# Substitutions in a nanobody directed at protein C10

The target was protein C10 from *Cephus cinctus*, possibly a single domain of it: MSLVSPKTVALCISLLISVKYIESSIMATLVNLTSETAKAALTDILAALNSTENVQKLTEAKENSGNEMLKMMQFVFPIVTQIQMDVIKNYGFPEGREGTVQFAQLIRSLERENPEIAQLHSQVRAYFLPPVSITSSAEASL

The starting binder was a nanobody of 114 residues: QVQLVETGGGLVQPGGSLRLSCTASGFADAFLFRTWYRQAPGKQRELVAVINIENGATNYTDSVRGRFTISRDNTKNMVYLQMNSLKPEDTAVYYCNVENLGSWGQGTQVTVSS

The two are predicted to dock like this:
Amino acid sequence: MSLVSPKTVALCISLLISVKYIESSIMATLVNLTSETAKAALTDILAALNSTENVQKLTEAKENSGNEMLKMMQFVFPIVTQIQMDVIKNYGFPEGREGTVQFAQLIRSLERENPEIAQLHSQVRAYFLPPVSITSSAEASL
Amino acid sequence: QVQLVETGGGLVQPGGSLRLSCTASGFADAFLFRTWYRQAPGKQRELVAVINIENGATNYTDSVRGRFTISRDNTKNMVYLQMNSLKPEDTAVYYCNVENLGSWGQGTQVTVSS
Repeated sequence: MSLVSPKTVALCISLLISVKYIESSIMATLVNLTSETAKAALTDILAALNSTENVQKLTEAKENSGNEMLKMMQFVFPIVTQIQMDVIKNYGFPEGREGTVQFAQLIRSLERENPEIAQLHSQVRAYFLPPVSITSSAEASL
Repeated sequence: QVQLVETGGGLVQPGGSLRLSCTASGFADAFLFRTWYRQAPGKQRELVAVINIENGATNYTDSVRGRFTISRDNTKNMVYLQMNSLKPEDTAVYYCNVENLGSWGQGTQVTVSS
């Protein structure tokens, strides 16, 4: 059986007082770091999507899909999603779908107040959309 | 986290109709597409229908085209699947998702049997 000593209690109280005085500074720093992290992650995702290897994979997948939405979800989305997952794990997000959802939620929360993040996100999102088609009315609707 | 709840399944005779509903919660609006999948016993989960919630555009797998209609109500954060002219081959657990990225819900069982 261990009891908390008076000395330990005093140290905990002192630490709580110190955290109170720097809490607003810590929050401002954390917001800046998350914004810079989000921009870095989005930039790295775009760089990975534009790598020679991934451009080849995506081109083949888009050809297999015929740029139809359902087939893009079958052939293109998994590749883009995997590239995103590989990149964002380097930024502390969980591997897998959970990390992808958390990343999307973070970007959504930041982009309302940060036009650069919104622009980078828009460029990534374009990989999930069919290109403009000369022939498909359904694709034109999407 | 994005959570999904499917309702509206049941037992129906061939040729019958059912309407499935999907409620999404969390930051689902960060994602453009809503989907319905189904999984028959012993088979892989397959994509059935998709809707772009921004512009309403839809697409379907060939086996349900003309019989199923995906729709949305963005004010209620709801997505629906109207299933008409049901066939025994449509028997499955139906799941909605935000693309395929949200946690899967329990699904809703659709059984088409005479």

The site was mostly helical. Met69, Leu70, Met73 and Phe77 formed a hydrophobic patch with loop residue Leu129, while a second stretch ran from Arg97 to Arg108. All structures came from modelling, and effects on binding were predicted from those structures, not measured.

Numbering is sequential along each chain, without an antibody scheme. Substituted residues belong to the binder, and the residues they contact belong to the target.

## 1. V50Y+E99W

Val50 in CDR2 rested on Met69, Leu70 and Met73, while Glu99 in CDR3 grazed Met73. This candidate was predicted to grip the target far less firmly than the starting design. No reliable pose emerged. Two large rings may have crowded the patch, although neither was tested alone.

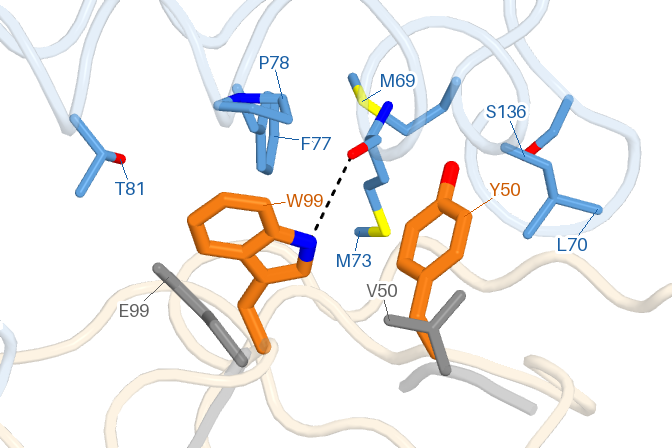
V50Y+E99W near Met69, Leu70, Met73 and Phe77, with old side chains gray, new ones orange and target residues blue. Each close-up shows one of several predicted models, with close polar atoms joined by dashes; the text goes by what most predictions agree on, which may be fewer bonds.

## 2. E99K

This substitution reversed the charge that grazed Met73. It severely impaired predicted binding and left no dependable pose. A long, positive side chain may fit poorly beside this nonpolar surface.

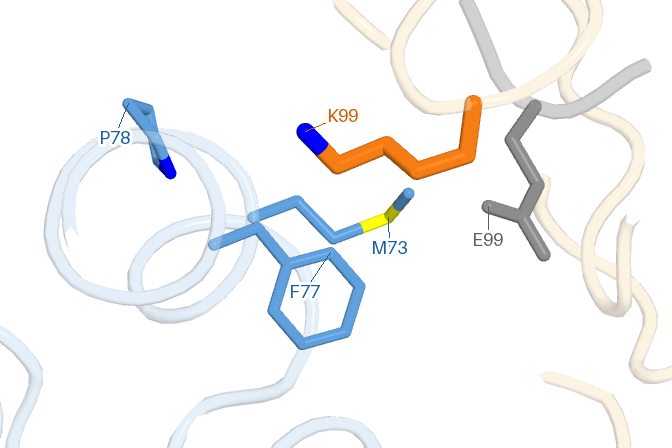
E99K beside Met73, Phe77 and Pro78.

## 3. F33W

Phe33 in CDR1 lay against Met69, Phe77 and Leu129. With tryptophan there, predicted binding was about the same, and the substitution was not kept. The pose shifted, and Trp33 met Met69, Met73 and Pro130 and hydrogen-bonded to the Phe128 backbone. New contacts perhaps only offset those lost.

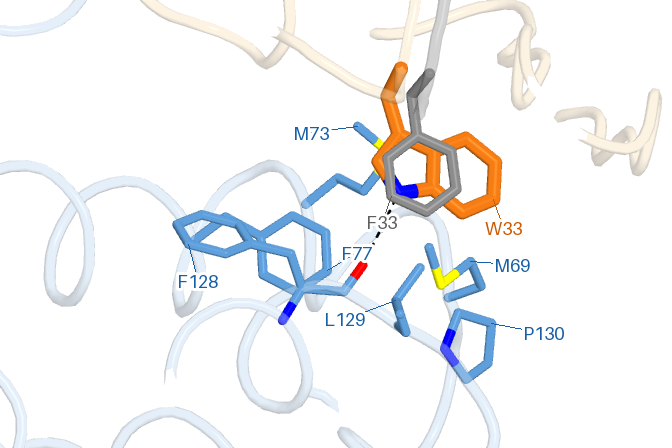
F33W among Met69, Met73, Phe77 and Phe128.

## 4. F33T+N55H

Phe33 covered the hydrophobic patch, whereas Asn55 in CDR2 scarcely reached Leu142. The pair was a predicted downgrade to binding, with no trustworthy pose. Removing the ring seemed the likelier cause, but the two effects were not separated.

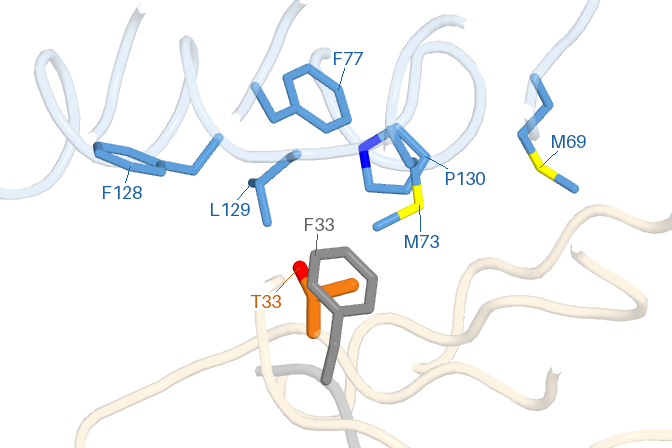
F33T near Met69, Phe77 and Leu129.

## 5. G102P

Gly102 in CDR3 only brushed Arg97. All told, the proline variant was predicted to bind more strongly, and it became the working design. Pro102 lay against Met85, Gly96 and Arg97, and the binder's Val2, Leu4 and Phe31 gained contacts, although its Asn100 lost a backbone hydrogen bond to Arg97. Proline probably added nonpolar surface while stiffening the loop.

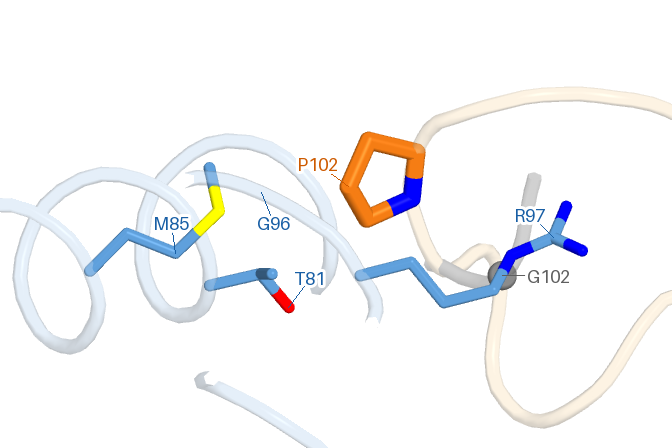
G102P near Met85, Gly96 and Arg97, with the old binder laid onto the new pose.

## 6. F33W+N100E

Phe33 now contacted Met73, Phe77 and Leu129, and Asn100 in CDR3 skimmed Met73 and Pro78. The candidate was predicted to hold the target far more firmly and became the working design. Trp33 spanned Met69, Met73, Phe77 and Pro130, donating a hydrogen bond to the Phe128 backbone. Glu100 leaned on Phe128 and formed a backbone hydrogen bond with Thr81. Since F33W alone had been neutral before Pro102 was present, the gain may have depended on the combination.

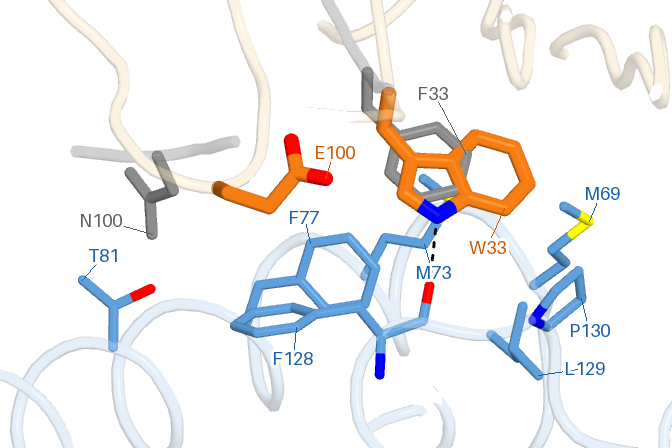
F33W+N100E among Met73, Phe77, Thr81 and Phe128.

## 7. W33F+P102A

Trp33 bridged the patch and the Phe128 loop, and Pro102 now made a backbone hydrogen bond with Arg97. Replacing both greatly impaired predicted binding. Ala102 kept its bond, but Phe33 touched only Phe77 and Phe128, with no ring NH to donate. Reduced coverage, a looser CDR3 or both could have been responsible.

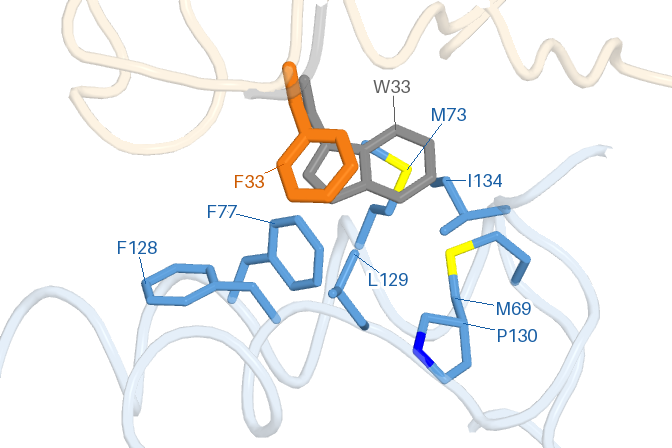
W33F near Phe77, Phe128 and Pro130.

## 8. N59V

Asn59 in CDR2 sat against Met69 and Leu70. Valine brought a large decrease in predicted binding. It retained only Met69, while the binder's Val50 lost Leu70 and its Leu47 lost Gln74. The branched side chain may have disturbed packing along this edge.

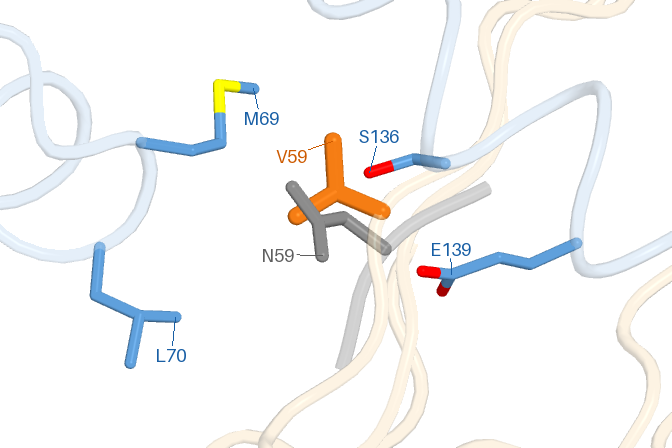
N59V beside Met69 and Leu70.

## 9. N52W+E100D

Asn52 in CDR2 barely reached Leu129, while Glu100 engaged Thr81 and Phe128. The pair amounted to a major predicted downgrade. In a shifted pose, Trp52 took up much the same contacts that Trp33 had made, and Asp100 held no steady contact. Competition between the tryptophans and the shorter acid were both plausible causes.

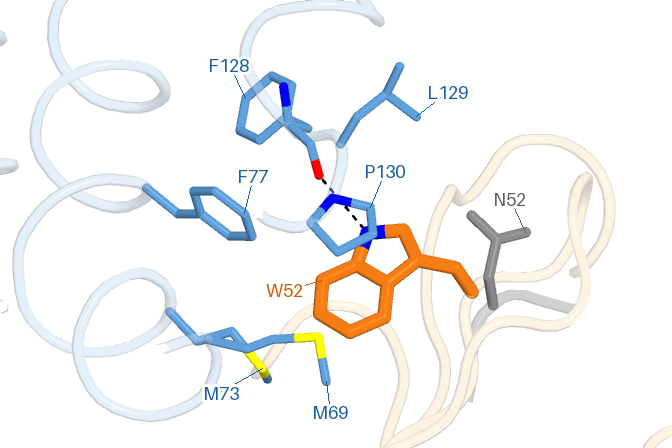
N52W among Met69, Met73, Phe77 and Phe128.

## 10. L32N+N59Q

Leu32 in CDR1 rested on Arg125, and Asn59 on Met69 and Leu70. Overall, this variant was expected to bind more weakly. Gln59 hydrogen-bonded to the backbones of Met69 and Leu70, but Asn32 hardly touched Arg125. The lost packing may have outweighed the new bonds, though neither substitution was isolated.

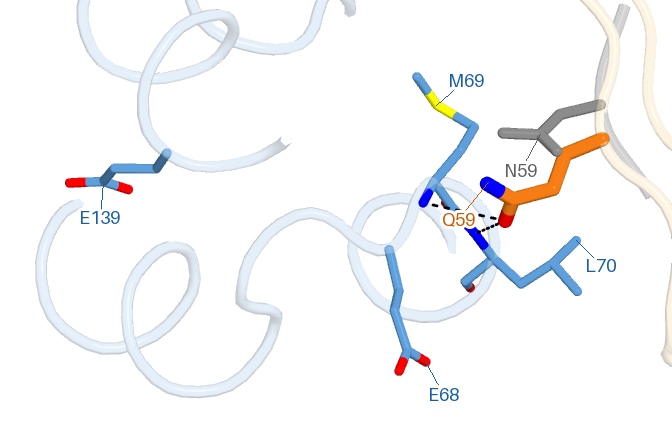
N59Q beside Met69 and Leu70.

## 11. F31I+P102Y

Phe31 in CDR1 covered the target's Thr100, Val101 and Ala104, while Pro102 bonded to Arg97 through the backbone. The resulting binder had a far weaker predicted grip and no credible pose. Either the loss of a flat ring at 31 or a bulky replacement for proline might have unseated it.

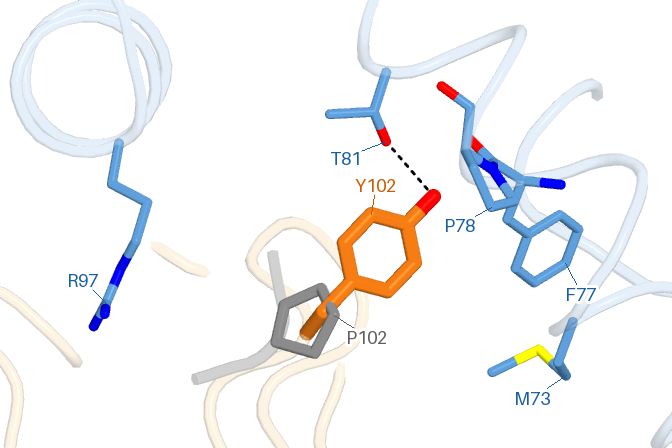
P102Y near Thr81 and Arg97.

## 12. D29E

Asp29 in CDR1 lightly touched Arg108. Lengthening it impaired predicted binding. Glu29 gained a backbone hydrogen bond with Arg108, but the pose moved and the binder's Phe31 lost the target's Thr100. The bond may have come at the expense of neighbouring packing.

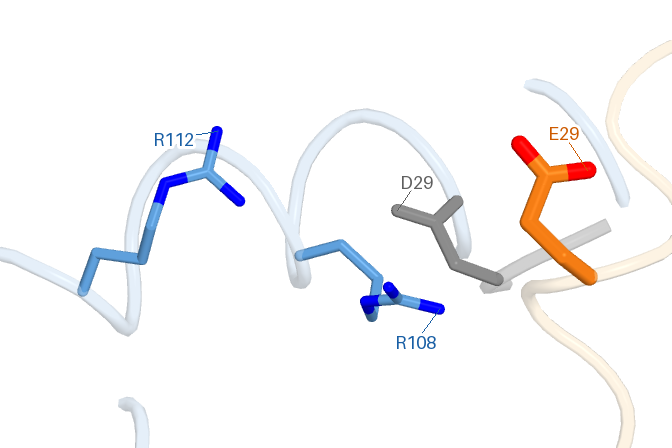
D29E near Arg108 and Arg112.

## 13. D29L+W33V

Asp29 lay at the fringe near Arg108, and Trp33 at the centre of the patch. Predicted binding fell sharply. The pose shifted, Leu29 made a backbone hydrogen bond with Arg108, and Val33 merely grazed Phe128 and Leu129. Valine was probably too small to replace the indole, although D29L may have contributed.

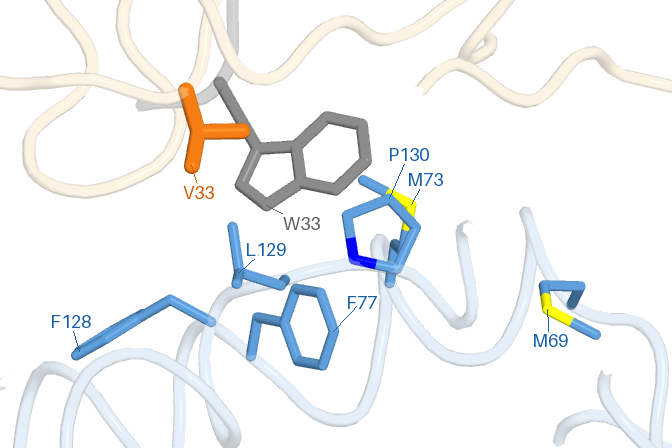
W33V near Met73, Phe77, Phe128 and Leu129.

## 14. E99D

Glu99 now lay against Met73 and Phe77. Shortening it was a substantial predicted downgrade. Asp99 retained only Met73, and the binder's Val2, Leu47 and Asn59 each lost a contact. Aspartate presumably kept the cost of a charge beside the patch while offering less packing.

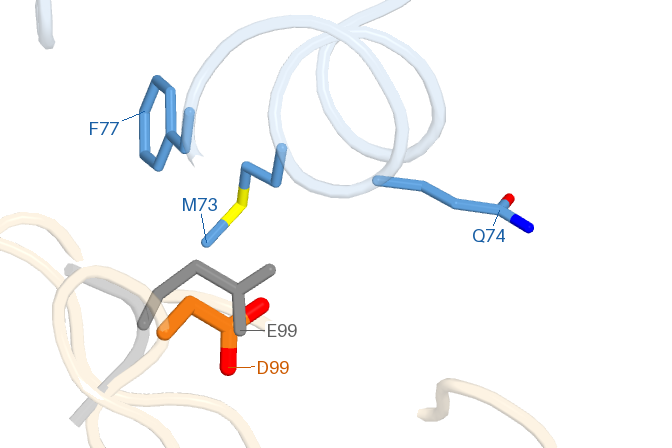
E99D beside Met73, Gln74 and Phe77.

## 15. W33Y

Trp33 contacted Met69, Met73, Phe77 and Pro130 and bonded to the Phe128 backbone. On balance, the tyrosine variant was predicted to bind more weakly. Tyr33 kept Met73 and Phe77 but hydrogen-bonded to the Leu142 backbone instead, and the binder's Glu100 lost its bond to Thr81. The indole's shape and donor position apparently suited this design better.

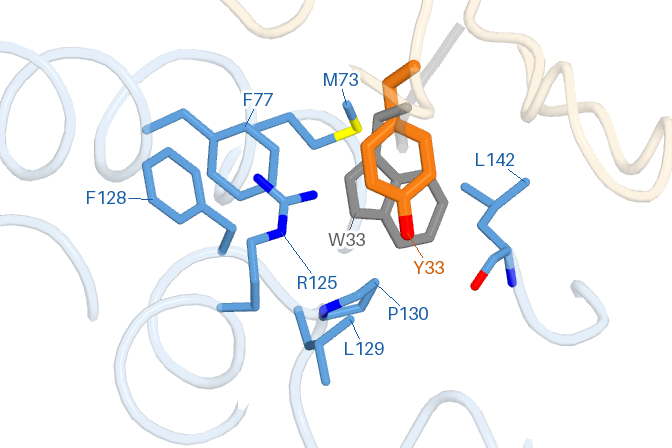
W33Y near Met73, Phe77, Phe128 and Leu142.

## 16. A30G

Ala30 in CDR1 sat on Ala104. Removing its methyl group yielded a binder with a much weaker modelled grip. Gly30 only brushed Arg108, the pose shifted, and the binder's Trp33 lost both Phe77 and its bond to Phe128. Alanine may have held CDR1 in register through close packing and lower flexibility.

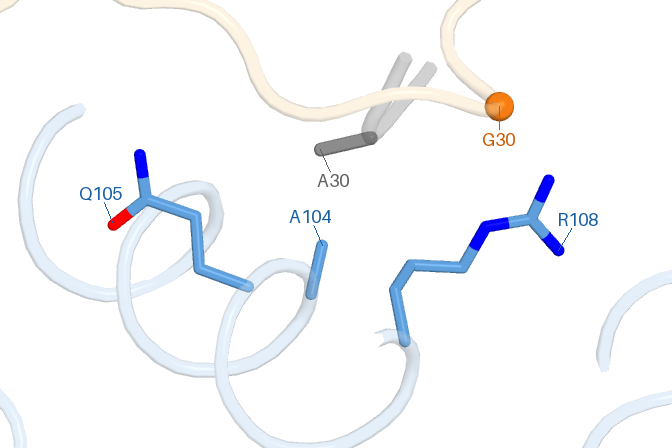
A30G near Ala104, Gln105 and Arg108.

## 17. E99G

This substitution removed the side chain lying on Met73 and Phe77. It improved predicted binding and was carried into the working design. Gly99 scarcely touched Phe77, but the binder's Thr35 and Leu47 gained Met73 and its Phe27 gained Gln105, while a few other contacts lapsed. Removing the charge probably let neighbours settle onto the patch, consistent with the poor results for lysine and aspartate.

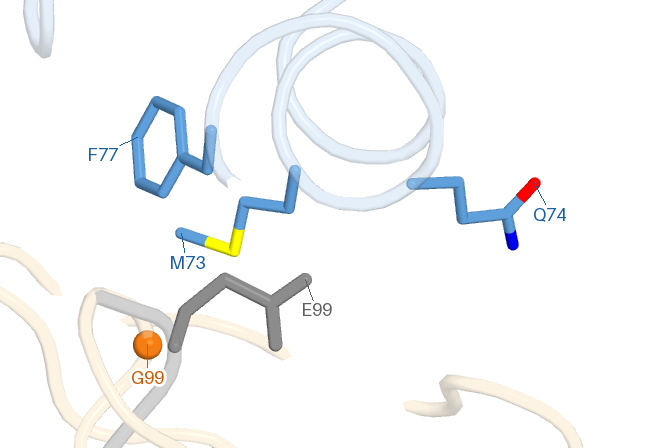
E99G beside Met73, Gln74 and Phe77.

## 18. E100V

Glu100 leaned on Phe128 and made a backbone hydrogen bond with Thr81. Valine produced a steep decrease in predicted binding. In a shifted pose, Val100 lay against Met73, Phe77 and Pro78, and the binder's Leu101 lost its backbone bond to Arg97. A short, branched residue may have drawn CDR3 away from its anchors.

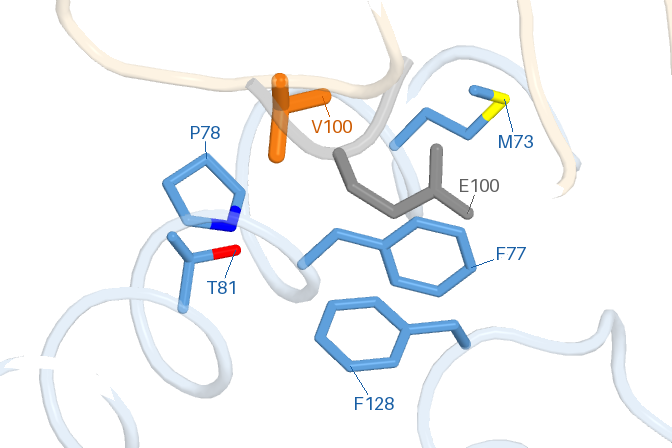
E100V among Met73, Phe77, Thr81 and Phe128.

## The final design and the requirements of the site

The best design, from candidate 17, carried F33W+E99G+N100E+G102P: QVQLVETGGGLVQPGGSLRLSCTASGFADAFLWRTWYRQAPGKQRELVAVINIENGATNYTDSVRGRFTISRDNTKNMVYLQMNSLKPEDTAVYYCNVGELPSWGQGTQVTVSS

It was predicted to bind far more strongly than the starting design, and its interface was modelled with confidence.

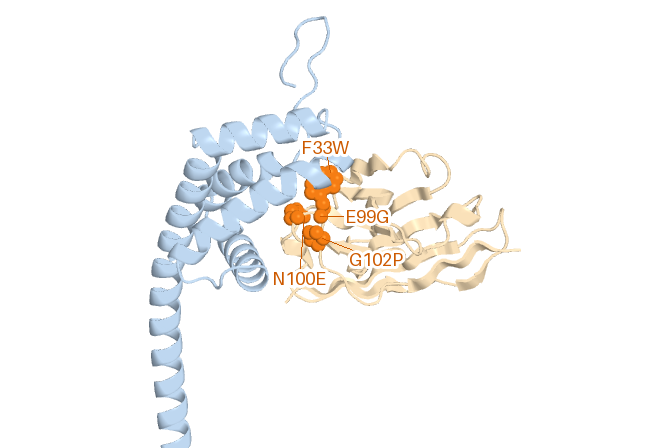
The final complex, with the target pale blue, the binder pale orange and side chains that differ from the start as orange spheres.

The predictions favored tryptophan at binder position 33, covering the target's Met69, Met73 and Phe77 and bonding to the Phe128 backbone. The binder's Thr35, Leu47, Val50 and Asn59 completed the packing around Leu70 and Met73. In CDR3, they favored glycine at 99, a long glutamate at 100 reaching Phe128, and proline at 102, with Leu101 and Ser103 bonding to the target's Arg97. In CDR1, a small Ala30 suited the target's Ala104, while Phe31 and Leu32 supplied packing that was never tested in isolation. The binder's Asp29 and Glu54 formed modelled salt bridges with Arg108 and Arg125, respectively.

The predictions disfavored charge at 99, smaller residues in place of Trp33, glycine at 30, glutamate at 29 and valine at 59 or 100. Added hydrophobicity or an extra hydrogen bond was not enough to improve predicted binding when the surrounding contacts were disturbed.